# Side-chain choices in a minibinder against a DUF3572 protein

Target, a DUF3572 domain-containing protein from Alphaproteobacteria: MAKREPEPGLQDAETVGLAALAFLAEDAPRLGRFLALTGIGPDQLRSAADAPETLLAVLDHLLGDESLLLVFASTRGIRPETLVPAREALARTLGSETVHE

Starting minibinder, 92 residues: SPPFRLFIELEDGELTLYPGDVEIPIEDPNATVEVEAKAGNKSKKFRVEIKYDEDEDEYEITVYDENGNEVAETEIDASEEEAYFYVIMIEN

Folding the sequences together gives this model.
């Protein structure tokens, strides 16, 4: 039983984010739509795919698209409820979510 | 830990493979390229096989790891102005 595992740390959150990015990247239309909606360019993605801001954007993209999120979860065998804690951990690394104002 | 990353991009009829900026010339549509990808202090070699299907006007791309296991496969329509296929591998 893994019920006593701690909340996801940054490394676990990065792993979830990278799995989500890999999922998008396997399907050119999905990847293209992600890049278009976020404004992330191909050069930026190549140089910084594992950056917290990139992974945060990927998780937010899935969290904002329920049908895509469900496909990701079933395809990768990842529980959808793990994405919010992972997103929050990445946001804390960037400092944007803990800054009031 | 950073992932191993391979990027295959089609632009204006040319495929480019990253890392290494290996361009696949149109006149040699069937190629096998070895690419060394890095993740932090680690490196791994991958073998990328590219086959052009003249009937479908598509690039068929297969990526193998060092053990010969297929880790990715796609088809890219060669008539597209831009197409992106990224392979991102997480290592624990």

The site was largely helical, with nonpolar target residues such as Leu18, Leu21, Ala22, Ala25, Pro42 and Leu45 alongside charged Glu26, Arg46 and Asp50. The binder met it with strands 1, 2 and 7.

Nothing here was made or tested; all structures and binding outcomes were computed. Each candidate was compared with the reference, the best design up to that point, initially the starting sequence.

## Y86F+I88R

On binder strand 7, Tyr86 lay against target Leu31 and Leu45, and Ile88 against target Leu21 and Ala22. The variant showed poorer predicted binding and had no reliable pose. A charged arginine probably suited that nonpolar patch badly, although the loss of the tyrosine hydroxyl may also have mattered.

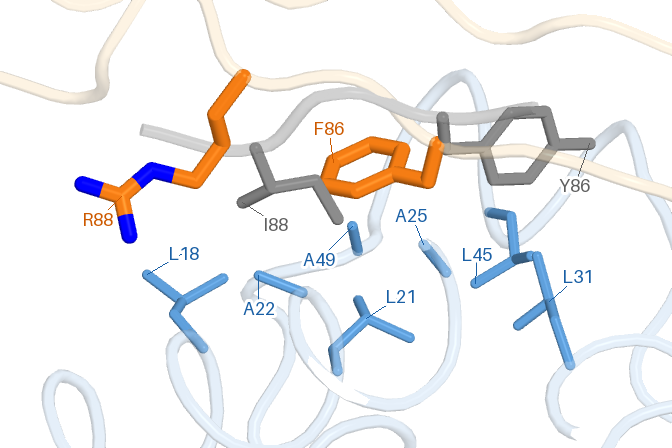
Y86F+I88R near target Leu21, Ala22, Leu31 and Leu45, with old side chains gray, new ones orange and target residues blue. Each close-up shows one of several predicted models, with close polar atoms joined by dashes; only those that persist from model to model count as bonds in the text.

## I88W+I90V

Binder Ile88 covered target Leu21 and Ala22, while Ile90, farther along the strand, touched target Leu18 and Ala19. The complex was predicted to hold together less tightly than the reference. Its geometry was uncertain, but tryptophan may have been too bulky, or valine too short.

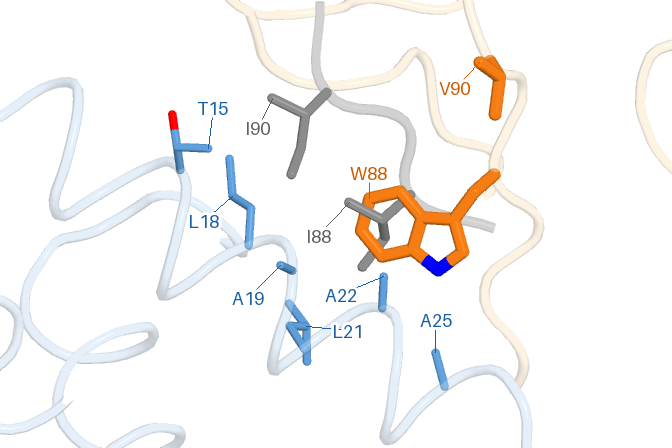
I88W+I90V with target Leu18, Ala19, Leu21 and Ala22.

## R5E+I88A

Arg5, on binder strand 1, only grazed target Ala49 and Asp50; Ile88 still sat on target Leu21 and Ala22. Predicted affinity fell, and no dependable pose emerged. Glutamate could have repelled target Asp50, and alanine would have covered less nonpolar surface.

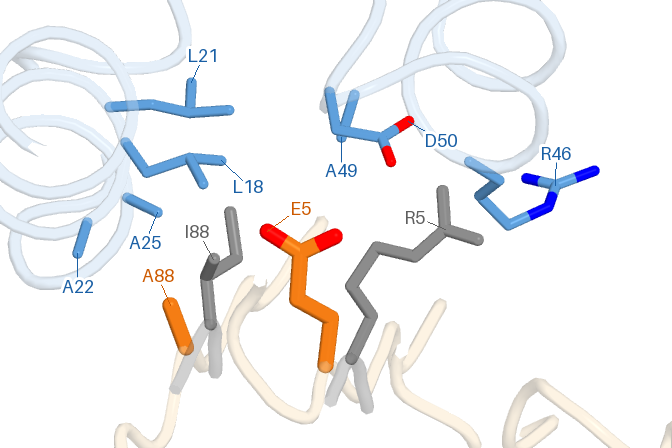
R5E+I88A laid onto the reference pose, near target Leu21, Ala22, Ala49 and Asp50.

## P3V+E73K

Binder Pro3, on strand 1, touched target Leu18, whereas Glu73, on strand 6, had no lasting target contact. The computed result pointed to a gain in affinity, and this candidate became the reference.

Val3 kept the contact, and Lys73 stayed clear of the target. The pose shifted: binder Tyr86 gained a hydrogen bond to the backbone of target Arg46 and reached target Ala49, while binder Glu9 lost its salt bridge to that arginine. Valine suits a strand better than proline, which may have helped, but neither mutation was tried alone.

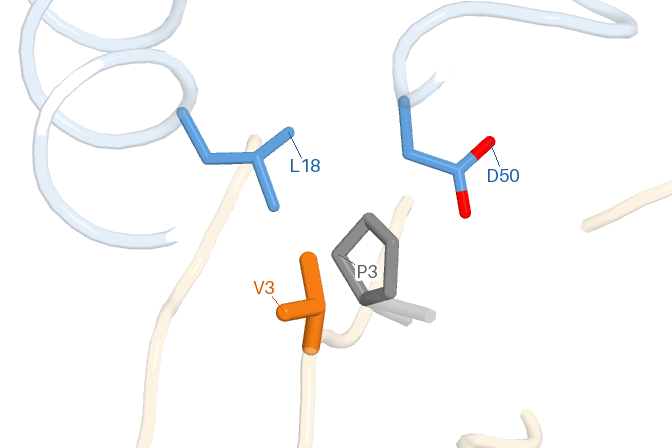
P3V with target Leu18 and Asp50.

## R5F+K51E

In the shifted pose, binder Arg5 formed a salt bridge with target Asp50; Lys51, on strand 4, made no persistent contact. Modelling suggested much poorer binding, with no trustworthy placement. Phenylalanine could not keep the salt bridge, but the distant charge reversal might equally have been responsible.

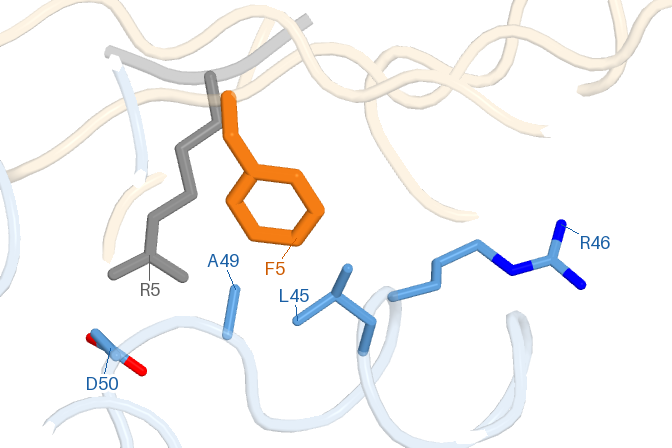
R5F beside target Arg46, Ala49 and Asp50.

## D21T+F85L

Binder Asp21, in a loop, brushed target Arg46, and Phe85, on strand 7, rested on target Glu26. The variant showed weaker predicted binding. Removing a negative charge near the arginine may have cost some attraction, but without a credible pose the cause remained open.

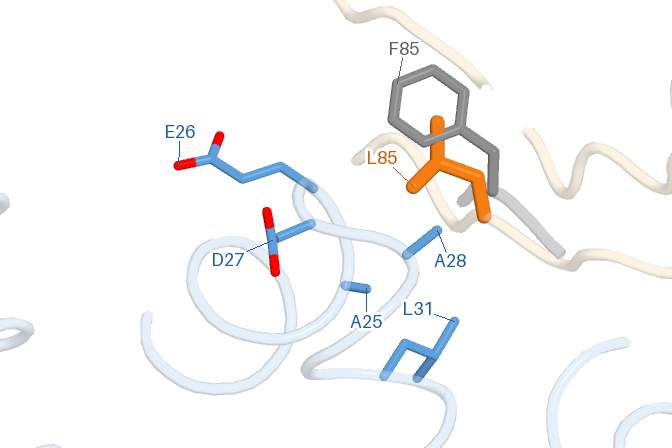
F85L near target Glu26, Asp27 and Ala28.

## Y18D+I88P

Tyr18, on binder strand 2, leaned on target Arg46, while Ile88 now spanned target Leu18, Leu21 and Ala22. The complex was predicted to be far weaker than the reference and could not be placed reliably. Proline lacks a backbone NH and could have disrupted strand 7; aspartate offered the arginine an opposite charge but no ring to pack against.

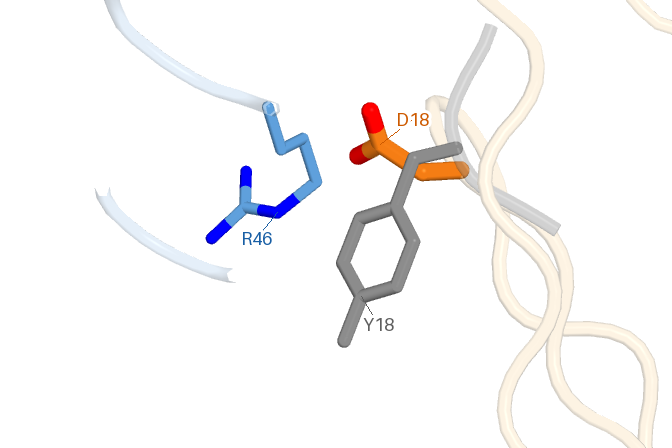
Y18D laid onto the reference pose beside target Arg46.

## F85L+Y86L

Binder Phe85 touched target Glu26. Its neighbor Tyr86 contacted target Ala25, Leu45 and Ala49 and hydrogen-bonded to the backbone of target Arg46. Predicted affinity improved greatly, and both leucines were carried forward.

Leu85 touched target Glu26 and Asp27. Leu86 retained target Ala25 and Leu45 and formed a backbone-to-backbone hydrogen bond with that alanine. Binder Arg5 gained hydrogen bonds to the target backbone at Arg46 and Ser47, as did binder Thr74 at Ala28. The smaller side chains probably let the strand settle closer. F85L had fared worse alongside D21T, so its effect may have depended on its partner.

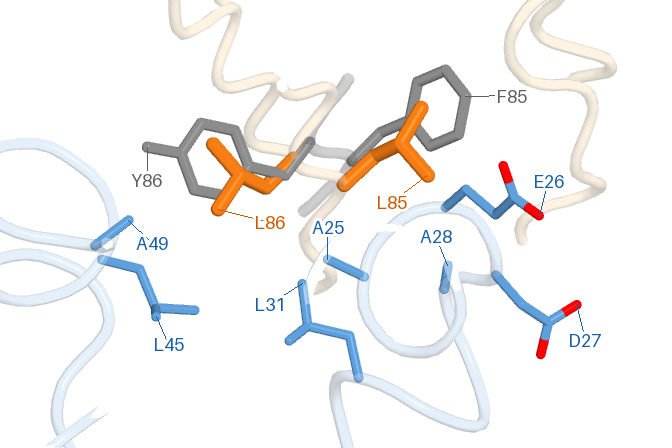
F85L+Y86L among target Ala25, Glu26, Asp27 and Leu45.

## Y18F+L85F

Binder Tyr18 lay on target Arg46, and Leu85 on target Glu26 and Asp27. The calculation indicated a large loss in affinity and gave no convincing pose. The restored ring at position 85 may have crowded the new arrangement, though the missing hydroxyl at position 18 could also have contributed.

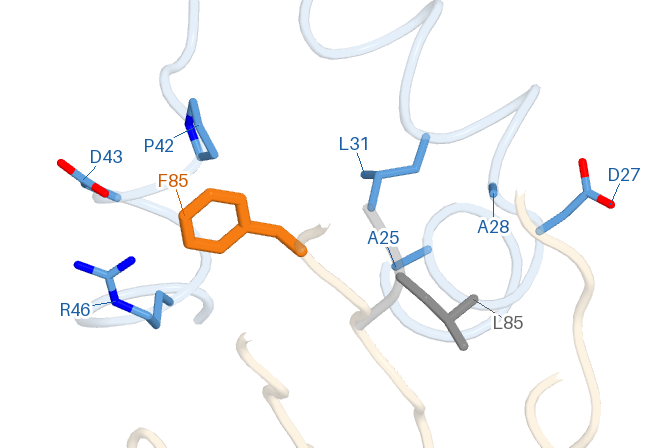
L85F laid onto the reference pose near target Ala25, Asp27 and Ala28.

## Y84I+L86Y

Tyr84, on binder strand 7, covered target Leu35 and Pro42. Binder Leu86 touched target Ala25 and Leu45 and made the backbone hydrogen bond. Modelling suggested far poorer binding, and the binder's position was unresolved. Isoleucine may have covered the proline less well, while tyrosine returned bulk to position 86.

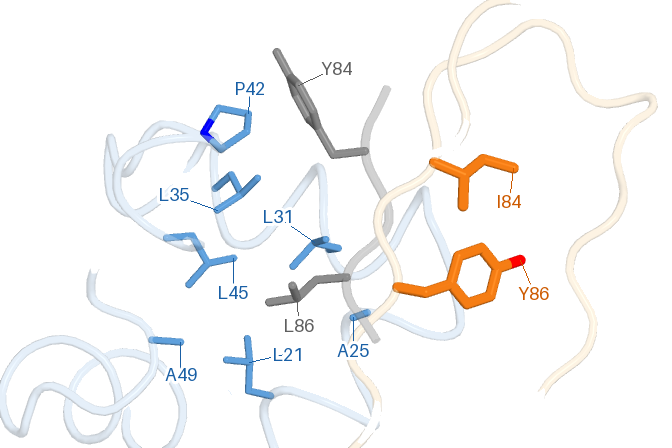
Y84I+L86Y near target Ala25, Leu35, Pro42 and Leu45.

## E75D+I90T

Binder Glu75, on strand 6, skimmed target Pro29, and Ile90 touched target Leu18. The variant showed poorer predicted binding.

Neither new residue held a target contact. Binder Arg5 and Thr74 changed polar partners, and binder Val3 reached target Leu18. Polar threonine was plausibly a poorer match for that leucine than isoleucine, though its effect was not isolated.

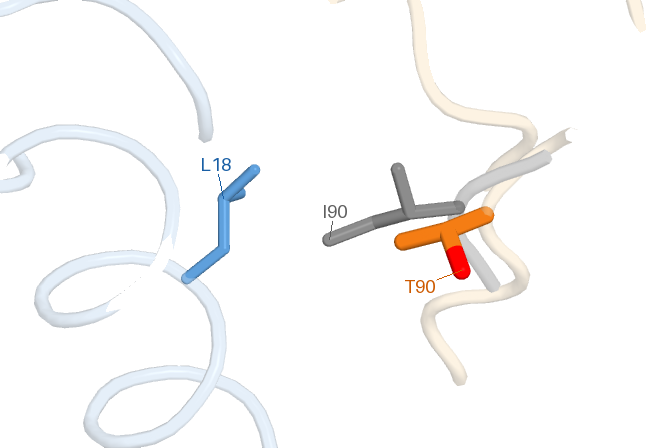
I90T beside target Leu18.

## F7Y+L86Y

Phe7, on binder strand 1, nestled against target Pro42, Leu45 and Arg46; Leu86 sat on target Ala25 and Leu45. The complex was predicted to be much less tight than the reference.

Tyr7 retained only the arginine, perhaps because its hydroxyl suited the nonpolar surface poorly. Tyr86 kept the backbone hydrogen bond and added target Leu31, but binder Thr74 and Ile76 lost target Ala28. Both returns to Tyr86 had now accompanied large predicted losses, which suggested that leucine fitted better.

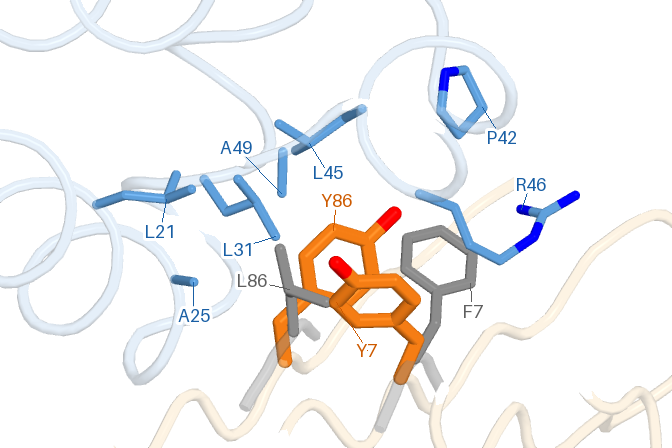
F7Y+L86Y among target Ala25, Leu31, Pro42, Leu45 and Arg46.

## R5F+T74V

Binder Arg5 hydrogen-bonded to the target backbone at Arg46 and Ser47. Thr74, on strand 6, touched target Ala28 and bonded to its backbone. Predicted affinity rose, making this the new reference.

Phe5 lay against target Ala49 and Asp50, Val74 met target Glu26, and binder Leu85 picked up target Ala28. Binder Ile90 lost target Leu18, and Tyr84 lost target Leu35. Nonpolar packing apparently compensated for the hydrogen bonds. R5F had accompanied a large predicted loss earlier, but with a different partner and in a design where Arg5 held a salt bridge.

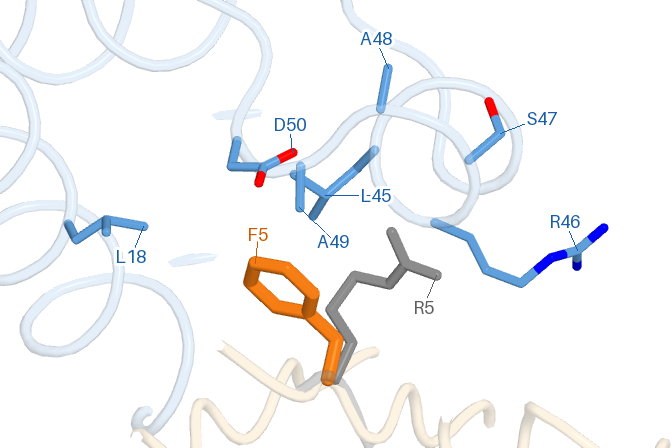
R5F near target Arg46, Ser47, Ala49 and Asp50.

## Y84R+L86I

Binder Tyr84 rested on target Pro42, while Leu86 contacted target Leu21, Ala25 and Leu45. The computed outcome pointed to a large loss in affinity.

The binder adopted a different pose, with neither new residue steadily touching the target. Arginine may have been too polar for the proline surface, and isoleucine, which branches nearer the backbone, may not have fitted leucine's space.

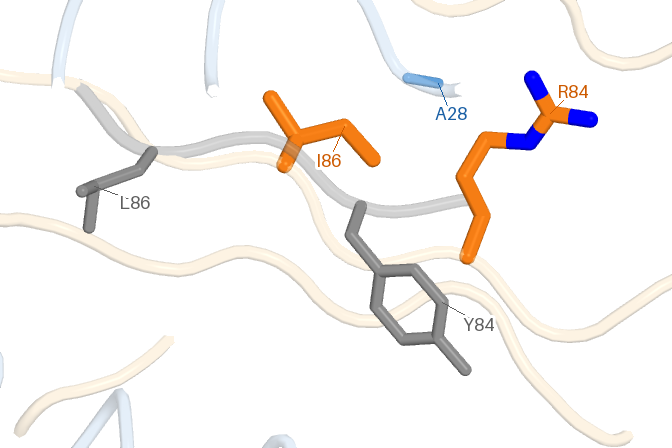
Y84R+L86I near target Ala28, with the old binder laid onto the new pose.

## F5N+L86H

Binder Phe5 covered target Ala49 and Asp50, and Leu86 lay among target Leu21, Ala25 and Leu45. Modelling suggested much poorer binding.

Asn5 had no lasting contact. His86 kept the backbone hydrogen bond to target Ala25 but lost the packing. The bond alone was apparently insufficient once both side chains became polar.

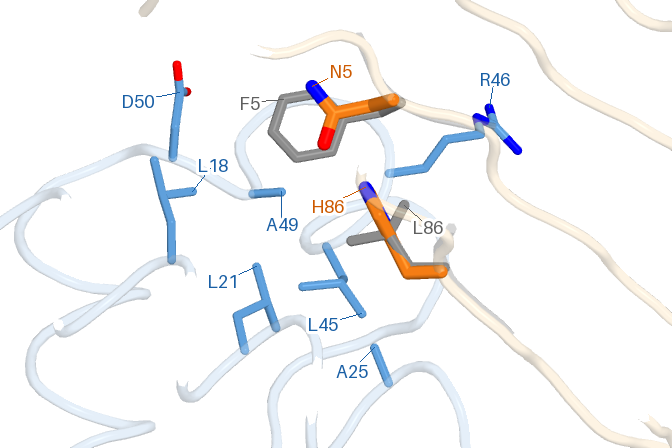
F5N+L86H with target Leu21, Ala25, Leu45, Ala49 and Asp50.

## P2N+M89I

Neither binder Pro2, on strand 1, nor Met89, on strand 7, consistently touched the target. The variant showed better predicted binding and became the reference.

The new residues also stayed off the target, but binder Val3 and Phe5 gained contact with target Leu18. The mutations may have adjusted the strands indirectly; their own contacts did not explain the gain.

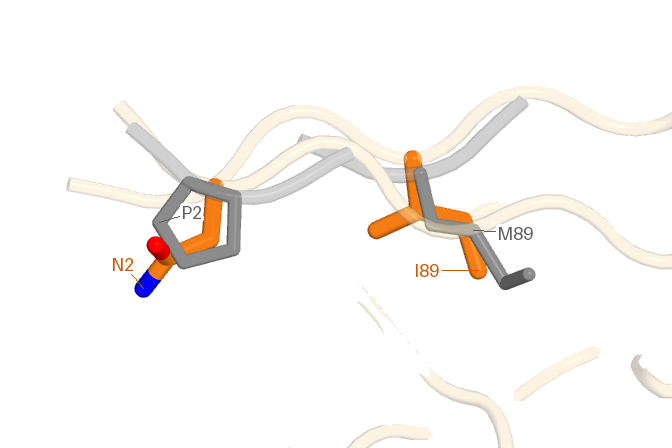
P2N+M89I, with no target residue close enough to be drawn.

## The final design and what the predictions favored

The last candidate was the best overall, with a confidently modelled interface and far better predicted binding than the start. It carried P2N+P3V+R5F+E73K+T74V+F85L+Y86L+M89I.

Final sequence: SNVFFLFIELEDGELTLYPGDVEIPIEDPNATVEVEAKAGNKSKKFRVEIKYDEDEDEYEITVYDENGNEVAKVEIDASEEEAYLLVIIIEN

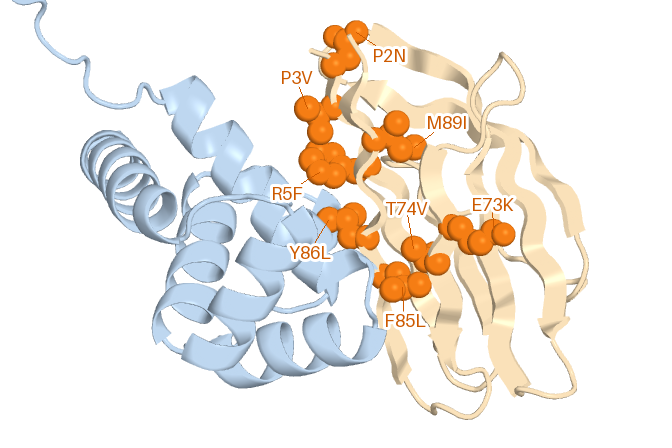
The final complex, with the target pale blue, the binder pale orange and side chains that differ from the start as orange spheres.

The predictions favored a mostly nonpolar binder face. On strand 7, they favored leucine at position 86, against target Leu21, Ala25 and Leu45 with a backbone hydrogen bond to Ala25, and leucine at 85, along target Glu26 to Ala28. Binder Tyr84 covered target Pro42, and Ile88 covered target Leu21 and Ala22.

Elsewhere, the favored binder had rings at Phe7 and Tyr18 against target Arg46, and Phe5 across target Leu18, Ala49 and Asp50. Small, branched Val3 and Val74 met target Leu18 and Glu26, respectively.

The predictions argued against charged, tiny or very bulky residues or proline at binder position 88, against tyrosine, isoleucine or histidine in place of Leu86, and against altering the rings at 7, 18 and 84. Because mutations always came in pairs, these preferences remained inferences that could change with the surrounding design.